Student: The target is a tetratricopeptide repeat protein, with this sequence: MITEEKKRVLELFAEGRKLYKLMKFAEASERFAAALAIDPSDGPAKVYLDRCDTYVIDPPDEDWDGVFVMKHK

The starting nanobody, numbered sequentially along its chain, is: EVQLVESGGGLVQPGGSLTLSCAASGSTSPILKMAWYRQAPGKKRELVAGIYLGVVTKYMDSVKGRFTISRDNAKNSVYLQMNSLRAEDTAVYYCAALVASGGNKLYWGQGTLVTVSS

A model of the two together, with the target as the first chain:
């Protein structure tokens, strides 16, 4: 059975992913953080929040395909 | 429109402690995140610690267990308690705020220098 909390986490994650693909990283990060406020152990939300933190200060190119690229040094 | 004022930087010996403070003003939209970034000479600015929605915290690996971020929502203020300081923590520390409007808008303070040296 999916709990009401789990349903809300899944909704927030889905909303965040839509915003992320639109390169709205600030708004996406709000959704992923809200999911983590309900379920601090949610792995996917942690990963996307980390990506949003990176992209907010170093955004991908306008033709970005949605695949996160780890910055090489 | 959003203004961030940092304080608390200075010179400290290795193993010492400092508390950084940052007050935000002028925001007409909810502040989603307040965070501390740092930039050492010749390096890119990097996230040190963030607090999202007032409750979700995140730290870079090298500061976990030594640094604590906290937020006073009533004052729109964020604090960074830095303990067990090391020479590698020497940097200019910037307060940052992420606001819900305007896409990827991140507001910055002017920075406060932290020097960890004997």
């Amino acid at each position: 059975m999916i709990t009401e909390e789990k349903k809300r986490v899944l909704e927030l994650f889905a909303e965040g992913r839509k915003l992320y693909k639109l390169m709205k990283f600030a708004e996406a990060s709000e959704r992923f953080a809200a999911a983590l406020a309900i379920d601090p152990s949610d792995g996917p939300a942690k990963v996307y929040l980390d990506r949003c933190d990176t992209y907010v200060i170093d955004p991908p190119d306008e033709d970005w395909d949605g695949v996160f690229v780890m910055k090489h040094k | 429109e959003v203004q961030l004022v940092e304080s608390g930087g200075g010179l400290v010996q290795p193993g010492g402690s400092l508390t950084l403070s940052c007050a935000a003003s002028g925001s007409t939209s909810p502040i989603l995140k307040m965070a501390w970034y740092r930039q050492a000479p010749g390096k890119k600015r990097e996230l040190v610690a963030g607090i999202y929605l007032g409750v979700v915290t995140k730290y870079m690996d090298s500061v976990k267990g030594r640094f604590t971020i906290s937020r006073d929502n009533a004052k729109n203020s964020v604090y960074l308690q830095m303990n067990s300081l090391r020479a590698e923590d020497t940097a200019v520390y910037y307060c940052a705020a992420l606001v819900a409007s305007g896409g990827n808008k991140l507001y910055w303070g002017q920075g406060t220098l932290v020097t960890v040296s004997s």

All structures and binding effects here are computed predictions, not experimental measurements.

The first trial is Y52L, in the binder's CDR2. Does binding go up, go down or stay flat?

Tutor: Down, according to the prediction. Leucine lacks tyrosine's aromatic ring and hydroxyl, but neither design has a reliable pose on the target, so contacts cannot explain the loss. The starting sequence remains our template, the best design so far.

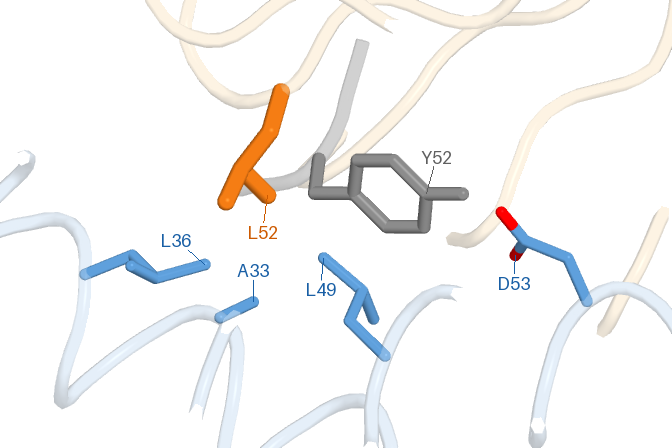
Y52L, with the old side chain in gray, the new one in orange, and target residues Ala33, Leu36, Leu49 and Asp53 in blue. These views use one predicted model apiece and draw its polar contacts as dashes; only those that persist from model to model count as bonds in the text.

Student: If we introduce N104Q in CDR3, should we expect the binder to improve?

Tutor: No, expect no meaningful change. Glutamine keeps asparagine's amide on a side chain one carbon longer. The binder's placement is still uncertain, and the template keeps Asn104.

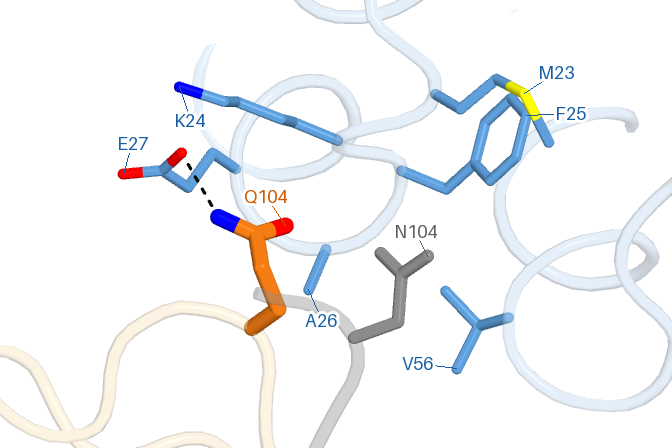
N104Q, shown with target residues Met23 through Glu27 and Val56.

Student: Would Y52M+L106I be a stronger or a weaker candidate?

Tutor: Weaker, the prediction suggests. A flexible methionine replaces the ring in CDR2, while isoleucine moves a branch closer to the backbone in CDR3. With both changed together and no trustworthy pose, neither can be singled out. The template stays the same.

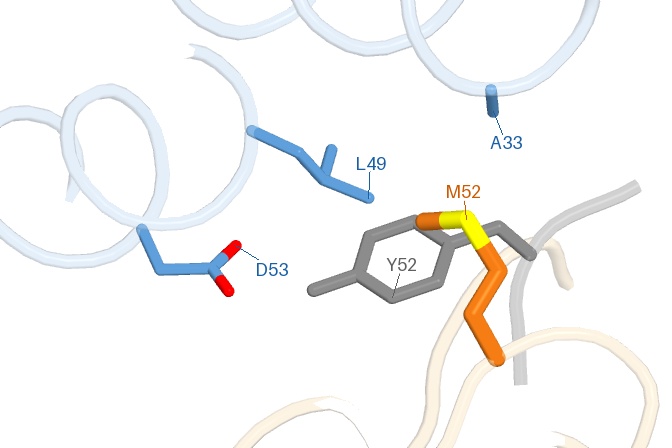
Y52M, shown with target residues Ala33, Leu49 and Asp53.

Student: If we swap in L32F in CDR1, does the binder hold onto the target any differently?

Tutor: Yes, it is predicted to hold on far better. The complex now has a well-defined pose, with the binder's Phe32 lying against Ala26 and Glu30 on a target helix. There are no dependable Leu32 contacts to compare, but a broad, flat ring plausibly covers this surface better than leucine. Even a charged residue such as glutamate offers carbon atoms to pack against. This variant becomes the template.

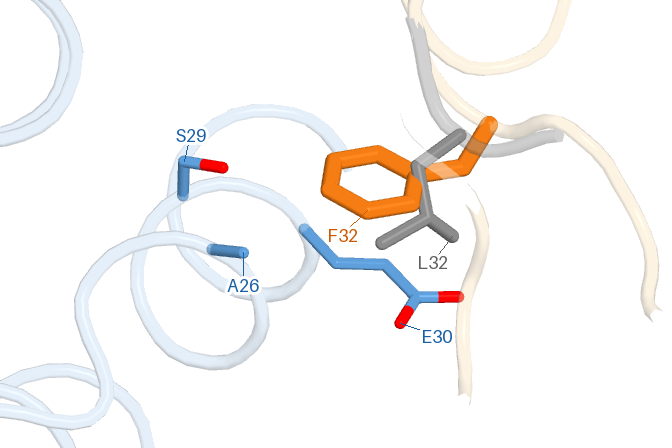
L32F, shown with target residues Ala26, Ser29 and Glu30.

Student: What's the likely effect of P30G, also in CDR1?

Tutor: Likely a gain in predicted binding. Neither proline nor glycine makes a lasting contact here, but Ala100 in the binder's CDR3 now rests against the target's Glu30. Proline restricts the backbone and glycine frees it, so the loops may settle more comfortably. Gly30 joins the template.

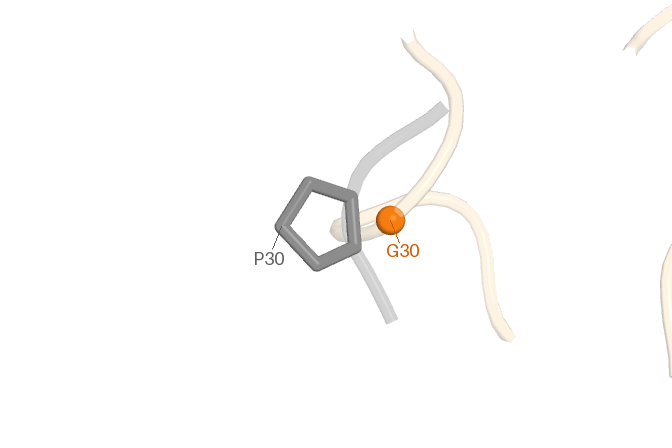
P30G, with no target residue near enough to be drawn.

Student: Up, down or flat: how does V56Y+V99P affect binding?

Tutor: Up, in the prediction. In CDR2, Val56 touches the target's Leu36 and Ala37. The larger Tyr56 keeps Leu36 and reaches Pro40 and Leu49, while the binder's Val55 takes over Ala37. In CDR3, position 99 only grazes the target's Ala26, as either valine or proline. Tyrosine's wider coverage is a tempting explanation, but proline could contribute by stiffening its loop. Both substitutions enter the template.

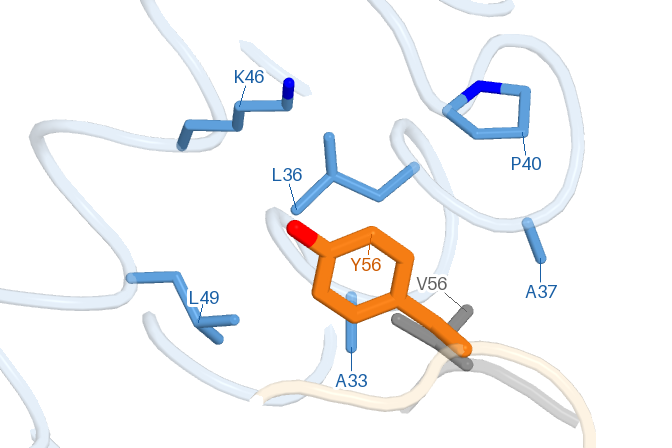
V56Y, shown with target residues including Leu36, Ala37, Pro40 and Leu49.

Student: Should we expect an improvement from L53D in CDR2?

Tutor: No, expect a steep decline. Leu53 covers the target's Ala33 and Ala34, whereas aspartate finds no stable partner. The binder's Phe32 also loses the target's Ala26, and its Tyr56 loses Pro40. Alanine methyl groups offer nothing to compensate for burying a charge, which probably makes this patch a poor home for aspartate. The template keeps Leu53.

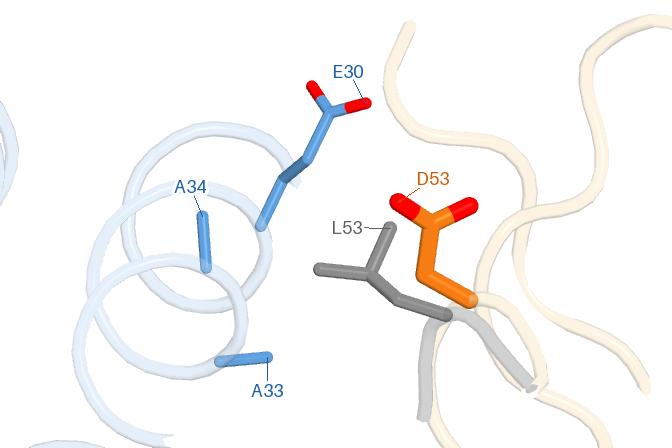
L53D, shown with target residues Glu30, Ala33 and Ala34.

Student: Would F32S make a stronger or a weaker candidate?

Tutor: Much weaker, by the prediction. Phe32 spans the target's Ala26, Ser29 and Glu30, and the small serine retains only Glu30. The binder's Ala100 and Leu106 also part from the target's Glu30 and Ile57, respectively. New contacts appear, a salt bridge from binder Lys44 to target Asp58 and packing of binder Leu47 against target Asp53, but they do not make up the loss. The binder seems to shift without the ring, and Phe32 stays.

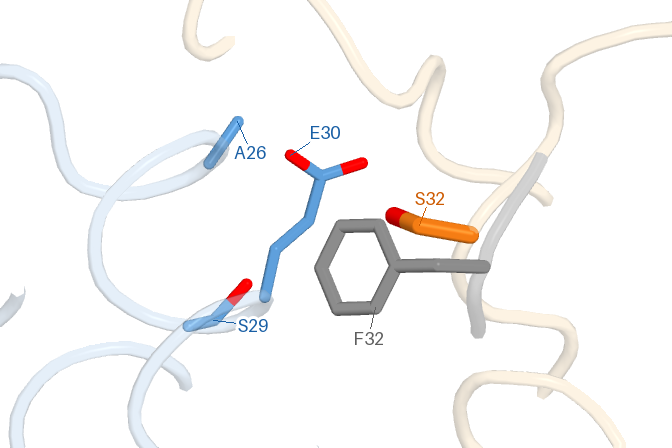
F32S, shown with target residues Ala26, Ser29 and Glu30.

Student: With Y56Q+N104V, does the binder hold on any differently?

Tutor: Yes, it is predicted to lose much of its hold. In the template, Tyr56 lies against the target's Leu36, Pro40 and Leu49. Asn104 hydrogen-bonds to the target backbone at Met23, Phe25 and Ala26, and also nestles against Phe25. Glutamine gives up the ring, and valine's side chain cannot form hydrogen bonds. Either could matter, and the variant cannot be placed reliably. Neither is carried forward.

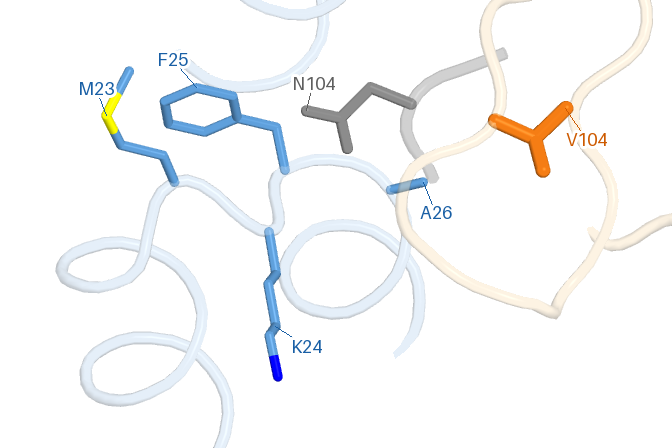
N104V, laid onto the template's pose, with target residues Met23, Lys24, Phe25 and Ala26.

Student: What's the likely effect of F32H+N104M?

Tutor: A large loss in binding is expected. His32 contacts the target's Ser29 and Glu30, adding hydrogen bonds to Ser29 and the Glu30 backbone, but it lacks phenylalanine's contact with Ala26. Met104 still touches the target's Phe25 but drops asparagine's bonds to the backbone. The blame cannot be divided, though the new hydrogen bonds evidently do not rescue the pair. The template is unchanged.

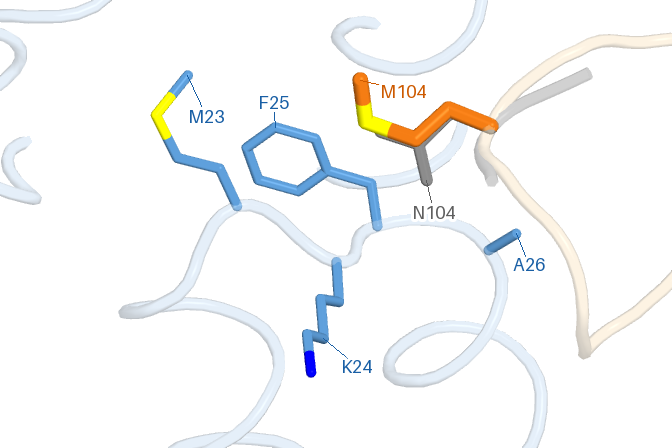
N104M, shown with target residues Met23, Lys24, Phe25 and Ala26.

Student: Is binding up, down or flat with Y52L+K58R, both in CDR2?

Tutor: Sharply down, as modelled. The template's Tyr52 sits against the target's Ala33 and Leu49 and hydrogen-bonds to Asp53, while its Lys58 forms salt bridges with the target's Asp50 and Asp53. The variant has no dependable pose. Arginine preserves the charge, and Y52L alone hurts in the first trial, so leucine is the likelier culprit, although arginine's different shape may matter too. Both original residues stay.

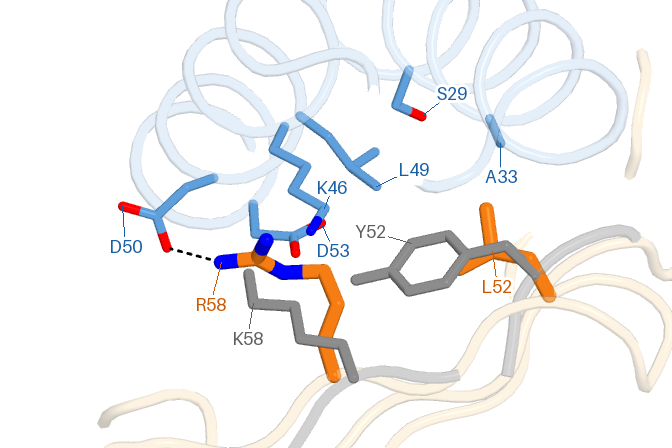
Y52L+K58R, shown with target residues including Ala33, Leu49, Asp50 and Asp53.

Student: If we introduce A100S in CDR3, should the binder improve?

Tutor: No, expect about the same binding. Serine keeps alanine's packing against the target's Glu30 and adds a hydrogen bond to it. That bond may simply replace ones both groups would otherwise make with water, leaving little net benefit. The template keeps Ala100.

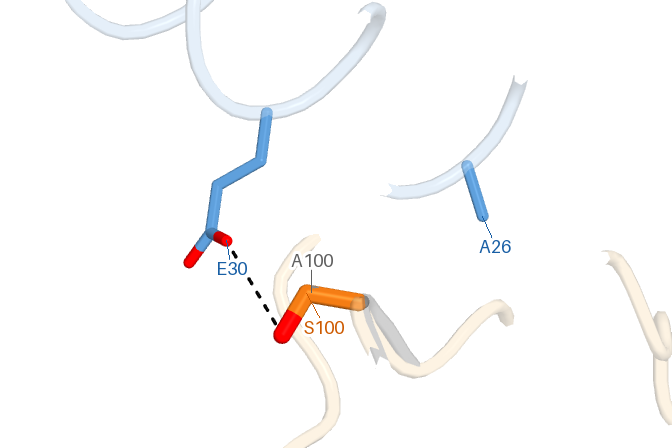
A100S, shown with target residues Ala26 and Glu30.

Student: Is L53V a stronger or a weaker candidate?

Tutor: Far weaker, it seems from the prediction. Where leucine fits against the target's Ala33 and Ala34, valine only brushes Ala33 and Ala37, and the binder's Val55 loses its contact with Ala37. Taken with L53D, this suggests that the position needs reach as well as a nonpolar side chain. Leu53 stays.

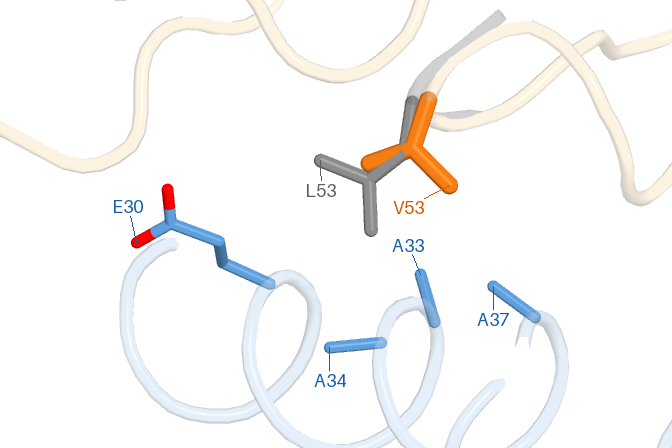
L53V, shown with target residues Glu30, Ala33, Ala34 and Ala37.

Student: If we swap in Y52F+Y56K, does the binder's hold change?

Tutor: Yes, its predicted hold is far poorer, and its pose becomes uncertain. Phe52 retains a ring but lacks the hydroxyl for bonding to the target's Asp53. Lys56 brings a charge where tyrosine meets the target's nonpolar Leu36, Pro40 and Leu49. Both are plausible costs, so this does not establish the hydroxyl's importance alone. The template retains both tyrosines.

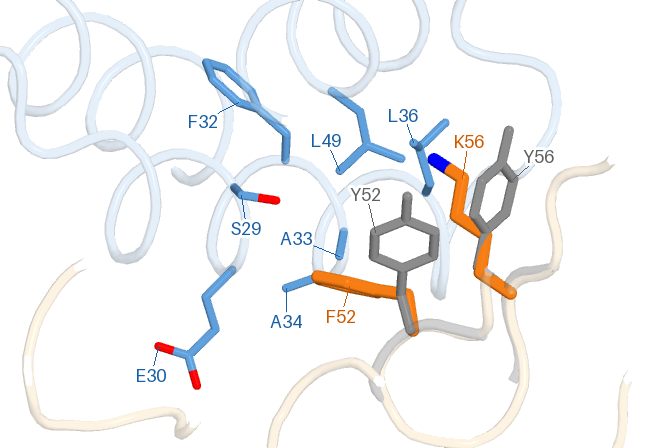
Y52F+Y56K, laid onto the template's pose, with target residues including Ala33, Leu36 and Leu49.

Student: What's the likely effect of Y52N?

Tutor: Likely a large loss in computed binding, again with no reliable pose. Asparagine can form hydrogen bonds, but it is probably too short to cover the target's Ala33 and Leu49 while reaching Asp53. Since leucine also fares poorly here, tyrosine's combination of a ring and a polar tip appears to suit the site. Tyr52 stays.

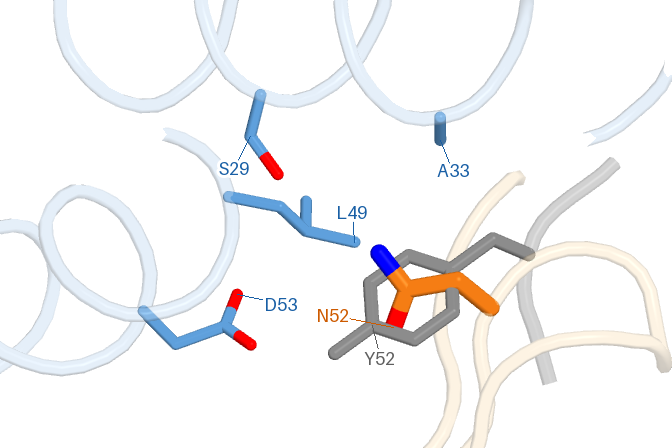
Y52N, shown with target residues Ser29, Ala33, Leu49 and Asp53.

Student: Up, down or flat for L98I in CDR3?

Tutor: Predicted binding goes a long way down. Leu98 bridges the target's Ala26 and Val56, while isoleucine touches only Ala26. The binder's Phe32, Ala100 and Leu106 also lose their respective contacts with the target's Ala26, Glu30 and Ile57. The two side chains have the same atoms, so shape is the probable cause: branching next to the backbone may unsettle the surrounding packing. The template keeps Leu98.

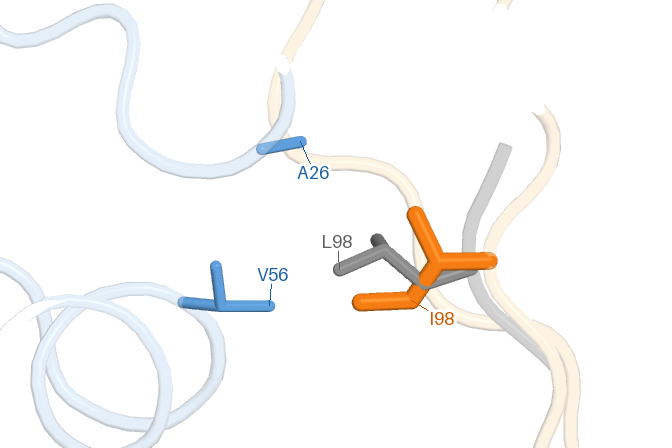
L98I, shown with target residues Ala26 and Val56.

Student: Should we expect A100P to improve the binder?

Tutor: No, expect a decline. Proline keeps alanine's contact with the target's Glu30 and adds Glu27, so the contacts do not explain the result. With serine tolerated here, proline's constraint on the backbone is a possible reason. Ala100 stays.

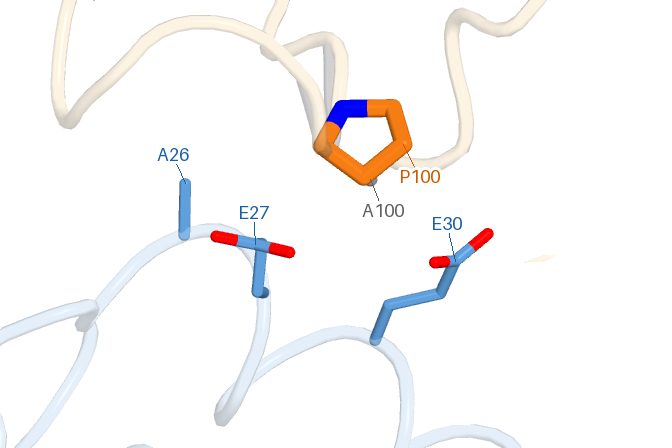
A100P, shown with target residues Ala26, Glu27 and Glu30.

Student: Would N104V on its own be a stronger or a weaker candidate?

Tutor: Weaker, the prediction says. Valine touches the target's Val56 but gives up asparagine's packing against Phe25 and its hydrogen bonds to the backbone of Met23, Phe25 and Ala26. An amide seems better suited here, which also fits the neutral N104Q result on the starting sequence. The decline is smaller than with Y56Q+N104V, suggesting that Y56Q adds a cost of its own. The template keeps Asn104.

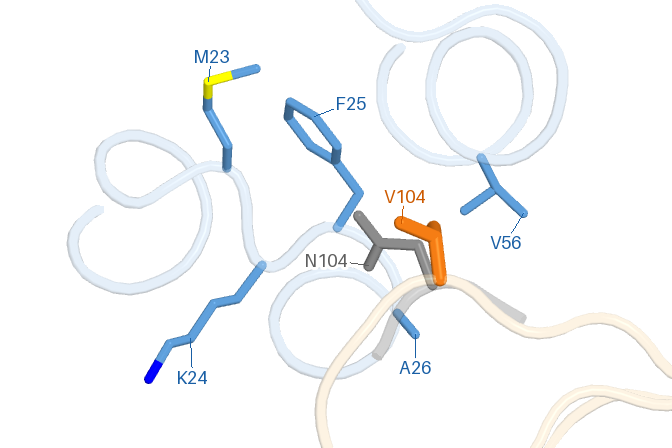
N104V, shown with target residues Met23 through Ala26 and Val56.

Student: Which design comes out best overall?

Tutor: The one carrying P30G+L32F+V56Y+V99P. It is predicted to bind far better than the starting nanobody, with a confidently modelled interface. Its sequence is: EVQLVESGGGLVQPGGSLTLSCAASGSTSGIFKMAWYRQAPGKKRELVAGIYLGVYTKYMDSVKGRFTISRDNAKNSVYLQMNSLRAEDTAVYYCAALPASGGNKLYWGQGTLVTVSS

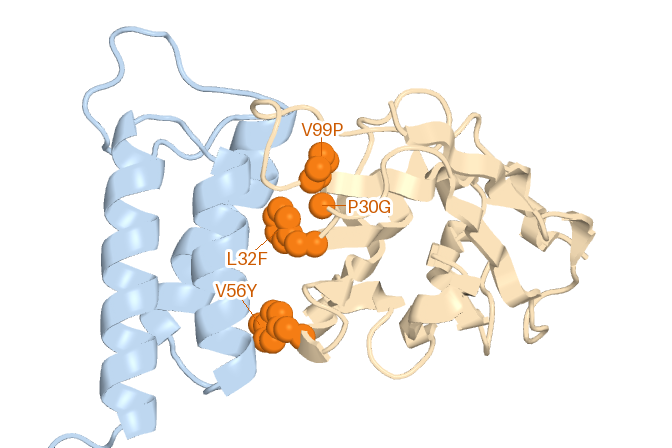
The whole final complex, with the target in pale blue, the binder in pale orange and the side chains that differ from the start as orange spheres.

Student: So what does this target want from a binder?

Tutor: The predictions favor closely fitting aromatic and nonpolar side chains against its helices. They prefer phenylalanine at binder position 32, over the target's Ala26, Ser29 and Glu30. They also prefer leucine at binder positions 53 and 98, the former reaching the target's Ala33 and Ala34 and the latter spanning its Ala26 and Val56. The binder's Tyr56 suits the target patch of Leu36, Pro40 and Leu49, though its gain is only seen together with Pro99.

Among polar contacts, they favor the binder's Tyr52, which combines packing with a hydrogen bond to the target's Asp53, and its Asn104, whose amide meets the target backbone. The binder's Lys33 and Lys58 pair with the target's acidic patch at Asp50 and Asp53, and its Tyr37, Leu106 and Trp108 gather around the target's Ile57, although no trial isolates those roles.

In the binder's loops, the predictions favor glycine over proline at position 30, and alanine or serine over proline at 100. They argue against losing the rings at 32, 52 or 56, putting a charged or shorter side chain at 53, moving the branch at 98, or replacing the amide at 104 with a nonpolar group. On this surface, they favor preserving the fit over simply adding hydrogen bonds.